Supplementary Note: Stepwise substitution of a nanobody against an enterobacterial gene expression modulator

The target was the gene expression modulator from Enterobacterales, a small and largely helical protein; the chain used here may be one domain of it. Every structure, contact and outcome below was computed by a structure prediction model, and no binding was measured in any assay.

Target sequence: MQYARTMTKKDWLYILRQLRHKESLEKIIDKKNYELSDAELAVFWGAADHRLAELITGTLYDHVPVEIWRHVR

The site combined apolar and charged surface. Its helices supplied Ile29, Leu41, Trp45, Ala48, Leu52, Ala53, Ile56 and Trp69, together with the acidic residues Glu26, Asp30, Asp38 and Asp49 and the basic Lys22. Loops added Leu36, Ser37, Val72 and the C-terminal Arg73.

The binder was a nanobody of 126 residues, numbered sequentially along the chain. In the starting model, CDR1 residue Arg31 formed a salt bridge with target Asp38, and CDR3 residue Leu104 sat among target Leu52, Ala53, Ile68 and Trp69. Each design below was made from the current lead, meaning the best design up to that point, and was compared with it.

Starting binder sequence: QVQLVESGGGLVQAGGSLRLSCAVSGRSISRYSMGWFRQAPGKEREFVAGIRYRNGETYVADSAKGRFTISRDNAKNSVYLQMDSLKPEDTALYYCAARRPLKLRNIDDEEYYSYWGQGTQVTVSS

In silico complex, binder last:
């Protein structure tokens, strides 16, 4: 994507929400991990975590509830 | 494409110290969360220490707290495990591993580590 360095978390989440399965999400994660700079990856990983939470819980969120993160070490 | 090679293992007396190194090639370690695992004969592989990509936060298993420290050196593309106050119970084959930095998966969850080294043997004599 020509605009990867200017992408927000929201922009990434919109793209990642087209993916319905963890396997598809993993493929995009691998590709973006290869393509993006470290700064761009920081934003992307926020969106990837958000979408993973949605796929695991079966629920779409505007903001992932704090309880989901609090028990992750 | 990511390759990990552990070194620094050996034979050491109880109470001694060792520093394990994990040299990473193919990709920058800045792109992964990293962990150390160990496996003693007849036991399941267990988490020892990890360092998260995003915030650099470190985690050490209860059995090693206060004795082991994980660190990374981006310039050398390497991860280290400083092991102090070694006990015979620390005898094991030690593995370096890398995973995608997904927050919802605990750093100690072996299932999410995609890349593994061959291991380096640590033997602690009494």
């Amino acid at each position: 994507m020509q605009y990867a360095r200017t992408m927000t978390k929201k922009d990434w989440l919109y793209i990642l929400r087209q993916l319905r399965h963890k396997e598809s999400l993993e493929k995009i994660i691998d590709k973006k991990n290869y393509e993006l700079s470290d700064a761009e990856l920081a934003v992307f990983w926020g969106a990837a975590d958000h979408r993973l939470a949605e796929l695991i819980t079966g629920t779409l969120y505007d903001h992932v509830p704090v309880e989901i993160w609090r028990h992750v070490r | 494409q990511v390759q990990l090679v552990e070194s620094g293992g050996g034979l050491v007396q109880a109470g001694g110290s060792l520093r394990l190194s994990c040299a990473v090639s193919g990709r920058s370690i800045s792109r992964y969360s990293m962990g150390w695992f160990r496996q003693a004969p007849g036991k399941e592989r267990e988490f020892v220490a990890g360092i998260r990509y995003r915030n650099g936060e470190t985690y050490v298993a209860d059995s090693a707290k206060g004795r082991f420290t994980i660190s990374r050196d981006n310039a050398k593309n390497s991860v280290y495990l400083q092991m102090d106050s070694l006990k015979p119970e620390d005898t094991a084959l030690y593995y370096c591993a890398a995973r995608r930095p997904l927050k919802l998966r605990n750093i100690d969850d072996e299932e999410y580590y995609s890349y593994w080294g061959q291991g380096t043997q640590v033997t602690v004599s009494s």

The first design combined Tyr59→Val + Ile107→Val + Tyr112→Phe. In the starting binder, Tyr59 (CDR2) lay against target Arg73. Ile107 (CDR3) also lay against Arg73 and shared a backbone-to-backbone hydrogen bond with it, while Tyr112 (CDR3) only grazed target Lys22. In the presence of these three substitutions, binding to the target was predicted to be diminished, and the starting binder remained the current lead. The variant's pose was too uncertain for its contacts to be read, so the loss could not be explained or assigned to any one of the three.

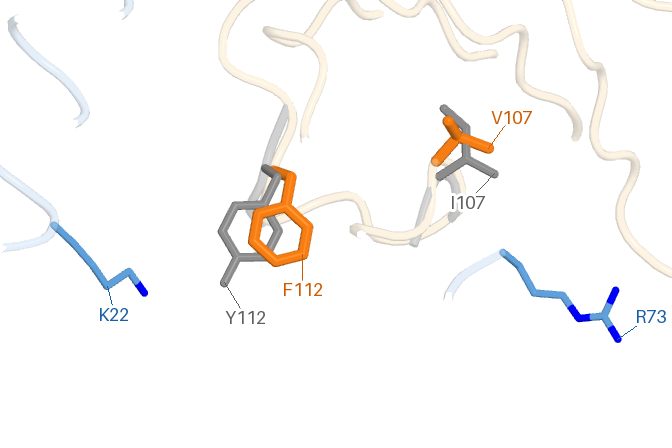
Close-up of Tyr112→Phe and Ile107→Val, with the variant laid onto the earlier design's pose, near target Lys22 and Arg73; old side chains are gray, new ones orange and target residues blue. Only one of the repeated predictions is pictured each time, with dashes for its possible hydrogen bonds; the text goes by what most predictions agree on, which may be fewer bonds.

The next design carried Tyr53→Gly alone. Tyr53, in CDR2, had rested its ring on target Trp45. Note on Tyr53→Gly: it was predicted to improve affinity for the target by a large margin, and it became the current lead. Gly53 itself made no lasting contact. Elsewhere, binder Arg54 now lay over Trp45, Arg100 reached target Glu26, and the backbone of Arg31 hydrogen-bonded to target Asn33. Tyr32 lost its hydrogen bond to Asn33, and Arg100 moved off Trp45. A likely reading is that removing a bulky side chain made room for Arg54 on the tryptophan.

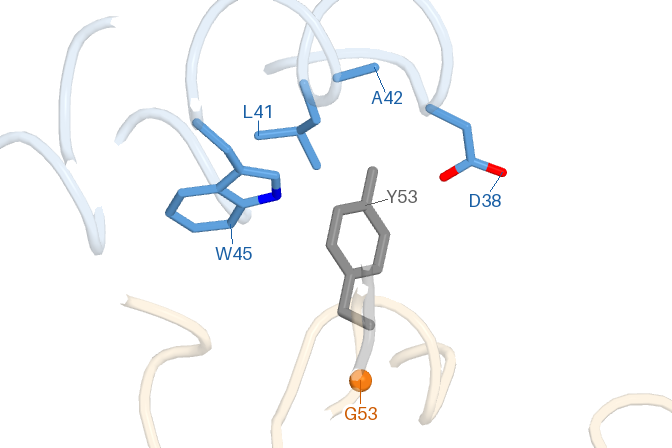
Close-up of Tyr53→Gly, with target residues Asp38, Leu41, Ala42 and Trp45.

Leu102→Phe followed, in CDR3. In the current lead, Leu102 nestled among target Ile29, Trp45, Ala48 and Leu52. Engagement of the target by the Leu102→Phe variant was predicted to wane severely, and the substitution was dropped. Phe102 still touched Ile29, Trp45 and Leu52 and added Glu26, but it lost Ala48. The contact list was therefore little changed and did not by itself account for so large a drop; the greater size of the phenylalanine ring may have suited this space poorly.

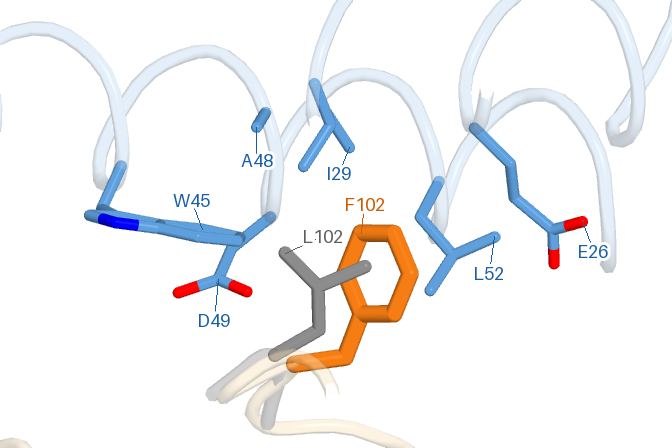
Close-up of Leu102→Phe, with target residues Glu26, Ile29, Trp45, Ala48, Asp49 and Leu52.

Arg105→Tyr was tried next, also in CDR3. Arg105 had made only marginal contact with target Lys22, Ile56, Val72 and Arg73, two of which carry the same positive charge. Introducing Arg105→Tyr gave a predicted improvement in binding, and the design became the current lead. Tyr105 lay against Lys22 and Leu52 and hydrogen-bonded to Glu26. The backbone of binder Val60 also gained a hydrogen bond to Arg73, while Leu102 moved away from Trp45. The gain was plausibly due to replacing a like charge near Lys22 with a neutral aromatic side chain that can also hydrogen-bond.

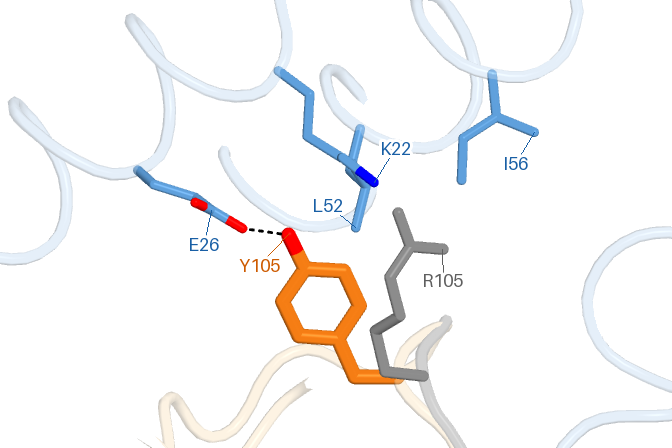
Close-up of Arg105→Tyr, with target residues Lys22, Glu26, Leu52 and Ile56.

The following design made Arg100→Leu. Arg100, in CDR3, had formed salt bridges with target Glu26 and Asp30 while lying against Glu26 and Ile29. Scoring of Arg100→Leu suggested essentially unchanged binding to the target, so the current lead was kept. Leu100 touched Glu26, Ile29 and Asp30 without any salt bridge. Binder Arg27 now formed a salt bridge with Asp30, Tyr32 hydrogen-bonded to Asp30, and Arg31 reached Trp45; the Val60 bond to Arg73 and the contact of Tyr105 with Lys22 were lost. The new charge pairing from Arg27 may have offset the one given up at position 100.

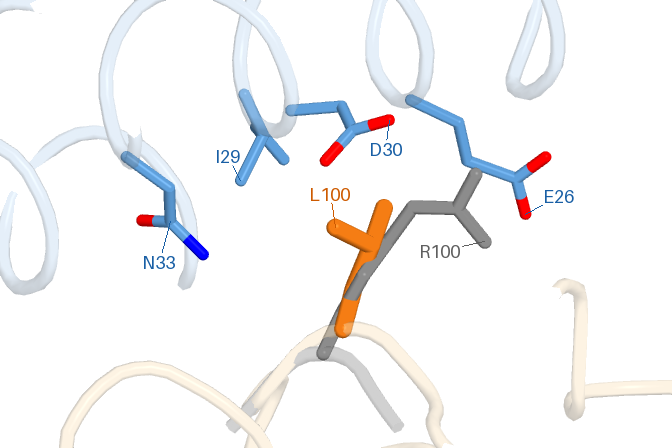
Close-up of Arg100→Leu, with target residues Glu26, Ile29, Asp30 and Asn33.

Pro101→Gln was then examined. Pro101, in CDR3, had sat against target Trp45. In the presence of Pro101→Gln, binding to the target was predicted to be greatly diminished, and the current lead stood. The new pose was not reliable enough to show where Gln101 went. A polar side chain is probably a weaker partner for the tryptophan face than the compact, apolar proline.

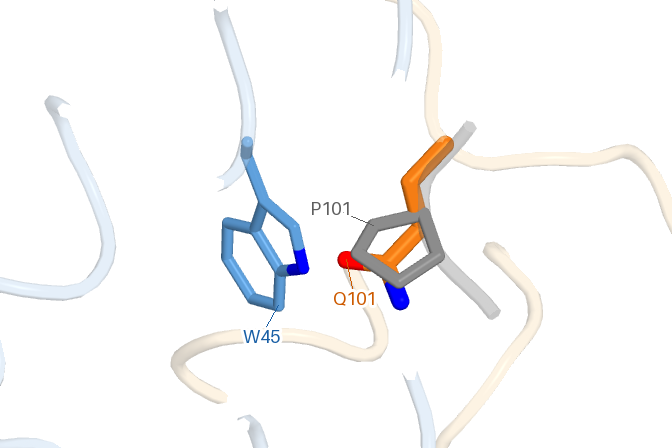
Close-up of Pro101→Gln, with target residue Trp45.

Three substitutions were next made together: Arg27→Lys + Arg54→Ala + Tyr59→Phe. Arg27 (CDR1) had lain against target Tyr34, Arg54 (CDR2) had covered Trp45 and formed a salt bridge with Asp49, and Tyr59 (CDR2) had rested on Arg73. Note on this combination: it was predicted to weaken affinity for the target severely, and it was not adopted. Lys27 and Phe59 kept the contacts of the residues they replaced, whereas Ala54 made none that lasted. Arg100 lost its salt bridge with Glu26 and Tyr105 its contact with Lys22, although Leu102 gained Trp45 and Leu104 gained Val72. The loss of the charged Arg54 side chain fits the decline, but the three changes were not separated.

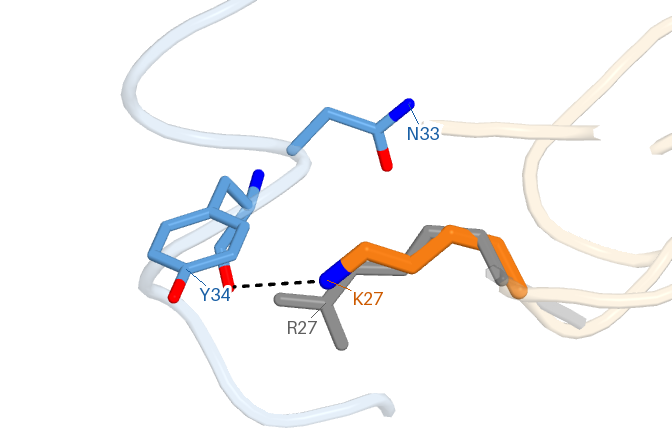
Close-up of Arg27→Lys, with target residues Asn33 and Tyr34.

Ile107→Leu came next. Ile107 had held target Arg73 through a backbone-to-backbone hydrogen bond and side-chain contact. Engagement of the target by the Ile107→Leu variant was predicted to persist about unchanged, and the current lead stayed in place. Leu107 retained both interactions. Asn106 and Asp108 of the binder also came against Arg73, and Leu102 touched Trp45, while the Val60 backbone bond was lost. Leucine and isoleucine are similar in size and polarity, which probably explains the small effect.

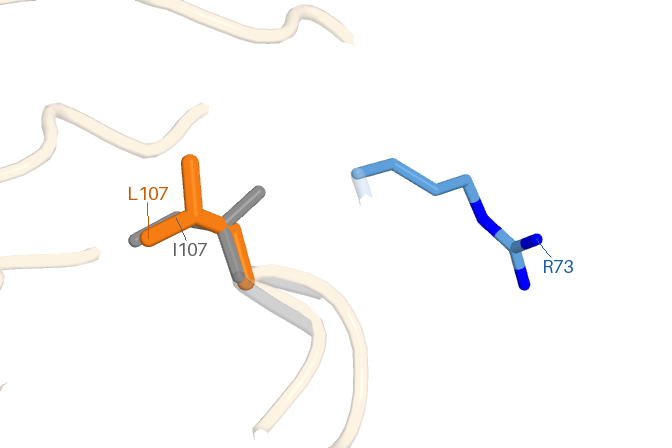
Close-up of Ile107→Leu, with target residue Arg73.

Position 102 was revisited with Leu102→Val. In the current lead, Leu102 contacted target Ile29, Ala48 and Leu52. Introducing Leu102→Val gave no appreciable shift in predicted binding, and it was not carried forward. Val102 kept Ile29 and Leu52 but lost Ala48, while Tyr105 gained contact with Glu26. Valine is smaller but still apolar, which may be why the site accepted it.

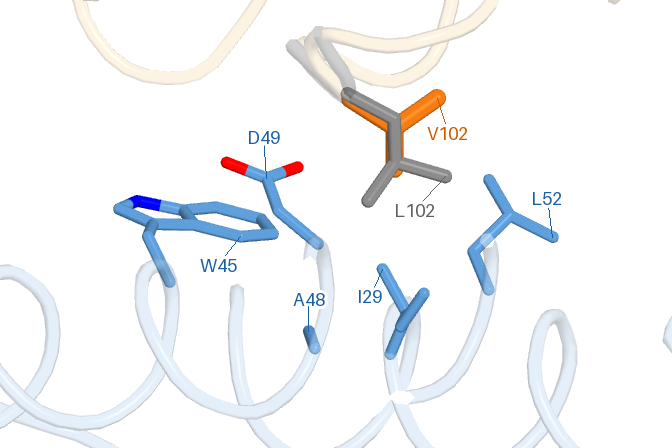
Close-up of Leu102→Val, with target residues Ile29, Trp45, Ala48, Asp49 and Leu52.

Tyr32→Glu altered CDR1, where Tyr32 had come only marginally close to target Asn33. Scoring of Tyr32→Glu suggested far poorer binding to the target, and the current lead was retained. This happened even though Glu32 formed a hydrogen bond to Asn33. Arg27 lost its contact with Tyr34, and the backbone hydrogen bonds from Arg31 to Asn33 and from Val60 to Arg73 disappeared. A negative charge was probably unwelcome so near the acidic Asp30 of the target.

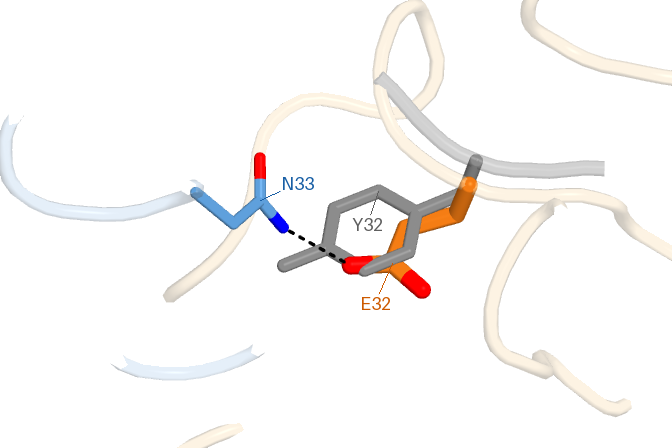
Close-up of Tyr32→Glu, with target residue Asn33.

Another triple design joined Arg52→Ser + Leu102→Phe + Lys103→Arg. The side chain of Arg52 (CDR2) had hydrogen-bonded to the backbone of target Arg73, Leu102 had contacted Ile29, Ala48 and Leu52, and Lys103 (CDR3) had made a backbone hydrogen bond to Asp49 while lying against Asp49 and Trp69. In the presence of these substitutions, binding to the target was predicted to be strongly diminished, and none was kept. The pose could not be trusted for contacts. Leu102→Phe had already been predicted to be harmful alone in an earlier lead, so it may have contributed, but the shares of the other two remained unknown.

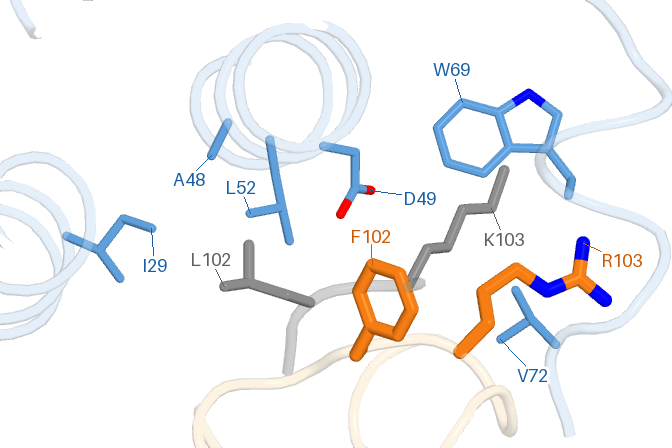
Close-up of Leu102→Phe and Lys103→Arg, with the variant laid onto the earlier design's pose, near target Ile29, Ala48, Asp49, Leu52, Trp69 and Val72.

The next combination was Tyr32→Gly + Arg100→Leu + Tyr105→Leu. Tyr32 had barely approached Asn33, Arg100 had paired with Glu26 and Asp30, and Tyr105 had touched Lys22 and Leu52 and hydrogen-bonded to Glu26. Note on this combination: it was predicted to weaken affinity for the target severely, leaving the current lead unchanged. Gly32 made no lasting contact, Leu100 lay against Glu26 and Ile29, and Leu105 kept only Leu52. Arg27 exchanged its contact with Tyr34 for a salt bridge with Asp30. Since Arg100→Leu alone had been nearly neutral in this same lead, the fall more likely arose from the other two changes or from the combination.

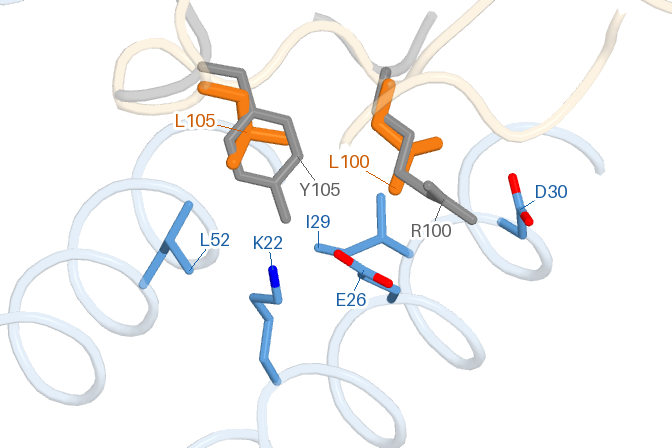
Close-up of Arg100→Leu and Tyr105→Leu, with target residues Lys22, Glu26, Ile29, Asp30 and Leu52.

Arg99→Gly + Arg100→Leu + Lys103→Arg formed the following design, all in CDR3. Arg99 had made no lasting contact with the target, Arg100 had bridged to Glu26 and Asp30, and Lys103 had engaged Asp49 and Trp69. Engagement of the target by this variant was predicted to intensify, and it became the current lead. Gly99 also stayed clear of the target, Leu100 lay against Glu26, Ile29 and Asp30, and Arg103 preserved every contact of the lysine. Tyr32 hydrogen-bonded to Asp30, Leu102 regained Trp45, and Tyr105 shifted from Lys22 onto Glu26. Arg100→Leu had been nearly neutral alone, so the gain probably needed one or both of the other changes; which one was not resolved.

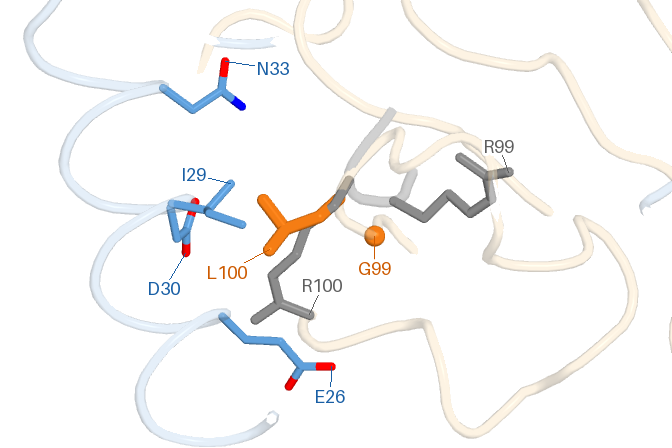
Close-up of Arg100→Leu and Arg99→Gly, with target residues Glu26, Ile29, Asp30 and Asn33.

Arg52→Leu + Tyr105→Leu + Asn106→Lys was then built on that lead. The side chains of Arg52 and Asn106 had each hydrogen-bonded to the backbone of target Arg73, and Tyr105 had hydrogen-bonded to Glu26 while touching Glu26 and Leu52. Introducing the three gave a large predicted decline in binding, and they were set aside. Leu52 and Lys106 of the binder made no lasting contact, and Leu105 kept only target Leu52; Arg103 gained Val72. The loss of three polar interactions at once is a reasonable explanation, though their individual weights were not tested.

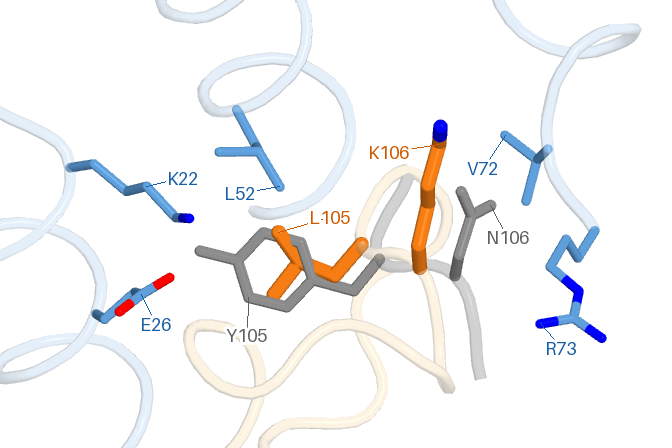
Close-up of Tyr105→Leu and Asn106→Lys, with target residues Lys22, Glu26, Leu52, Val72 and Arg73.

The next design combined Arg27→Thr + Arg54→Met + Leu102→Ala. Arg27 had lain against Tyr34, Arg54 had covered Trp45 and paired with Asp49, and Leu102 had filled the space between Ile29, Trp45, Ala48 and Leu52. Scoring of this combination suggested poorer binding to the target, and the current lead was kept. Thr27 made no lasting contact, Met54 held Trp45 without the salt bridge, and Ala102 touched only Trp45. Tyr115 of the binder also left Asp30. Smaller or uncharged side chains probably gave up useful contact, but no single change could be blamed.

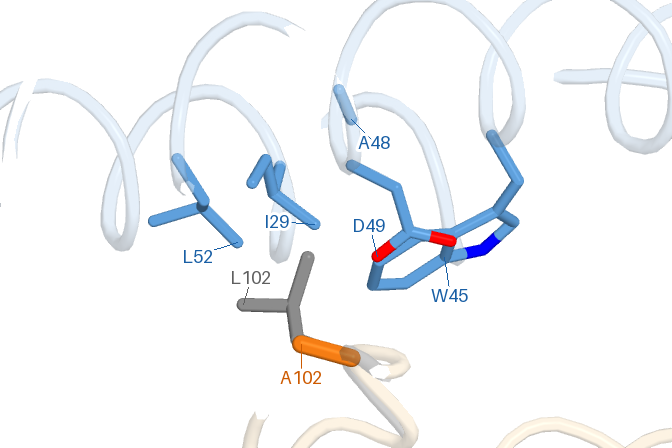
Close-up of Leu102→Ala, with target residues Ile29, Trp45, Ala48, Asp49 and Leu52.

Leu104→Ile was the last substitution examined. Leu104, in CDR3, had been surrounded by target Leu52, Ala53, Ile56, Ile68 and Trp69. In the presence of Leu104→Ile, predicted binding to the target appeared essentially unaffected, and the leucine was retained. Ile104 kept all of these neighbors except Ile68, and Tyr105 lost its contact with Glu26. The two side chains are equally apolar and alike in size, which probably accounts for the tolerance.

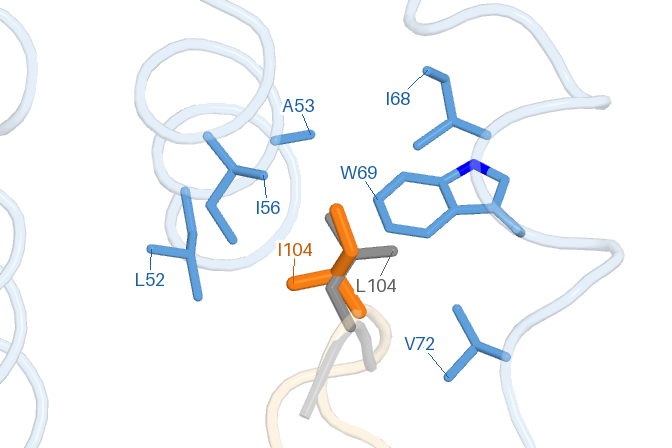
Close-up of Leu104→Ile, with target residues Leu52, Ala53, Ile56, Ile68, Trp69 and Val72.

The best design overall was therefore the one that brought in Arg99→Gly + Arg100→Leu + Lys103→Arg on top of Tyr53→Gly and Arg105→Tyr. It was predicted to bind far better than the starting binder, with a confidently modelled interface.

Final binder sequence: QVQLVESGGGLVQAGGSLRLSCAVSGRSISRYSMGWFRQAPGKEREFVAGIRGRNGETYVADSAKGRFTISRDNAKNSVYLQMDSLKPEDTALYYCAAGLPLRLYNIDDEEYYSYWGQGTQVTVSS

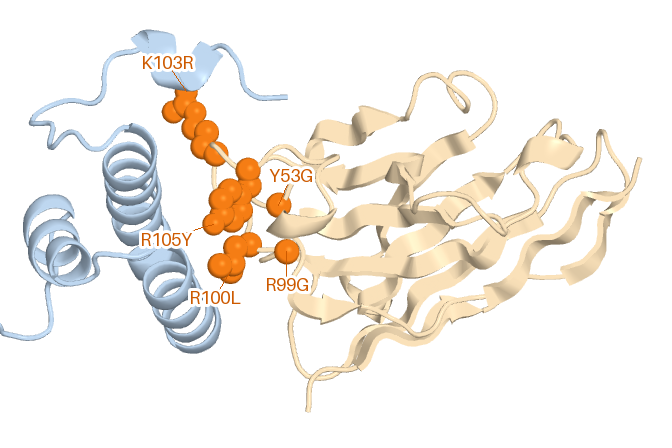
The whole final complex, with the target in pale blue, the binder in pale orange and the side chains that differ from the start as orange spheres.

Taken together, the predictions favored a binder that fills the target's apolar surface with compact CDR3 side chains and surrounds it with polar and charged contacts. At position 102, leucine or valine was accepted beside Ile29 and Leu52, phenylalanine was strongly disfavored, and alanine appeared only in a weaker combination. Position 104 called for leucine or isoleucine among Leu52, Ala53, Ile56 and Trp69. On Trp45, the predictions favored Pro101 over glutamine and glycine over tyrosine at position 53, with Arg54 free to cover the tryptophan and pair with Asp49; both designs lacking Arg54 fared worse, though always alongside other changes.

Near Lys22 and Glu26, tyrosine at position 105 was preferred to arginine, and leucine there occurred only in failed combinations. Position 100 accepted either arginine or leucine. Glutamate at position 32 was best avoided close to Asp30. Arg31, which paired with Asp38, was never varied, so its importance is inferred from its contacts alone. At the Arg73 end, the side chains of Arg52 and Asn106 appeared worth keeping for their hydrogen bonds to the target backbone, although they were replaced only in groups, while position 107 tolerated leucine as well as isoleucine.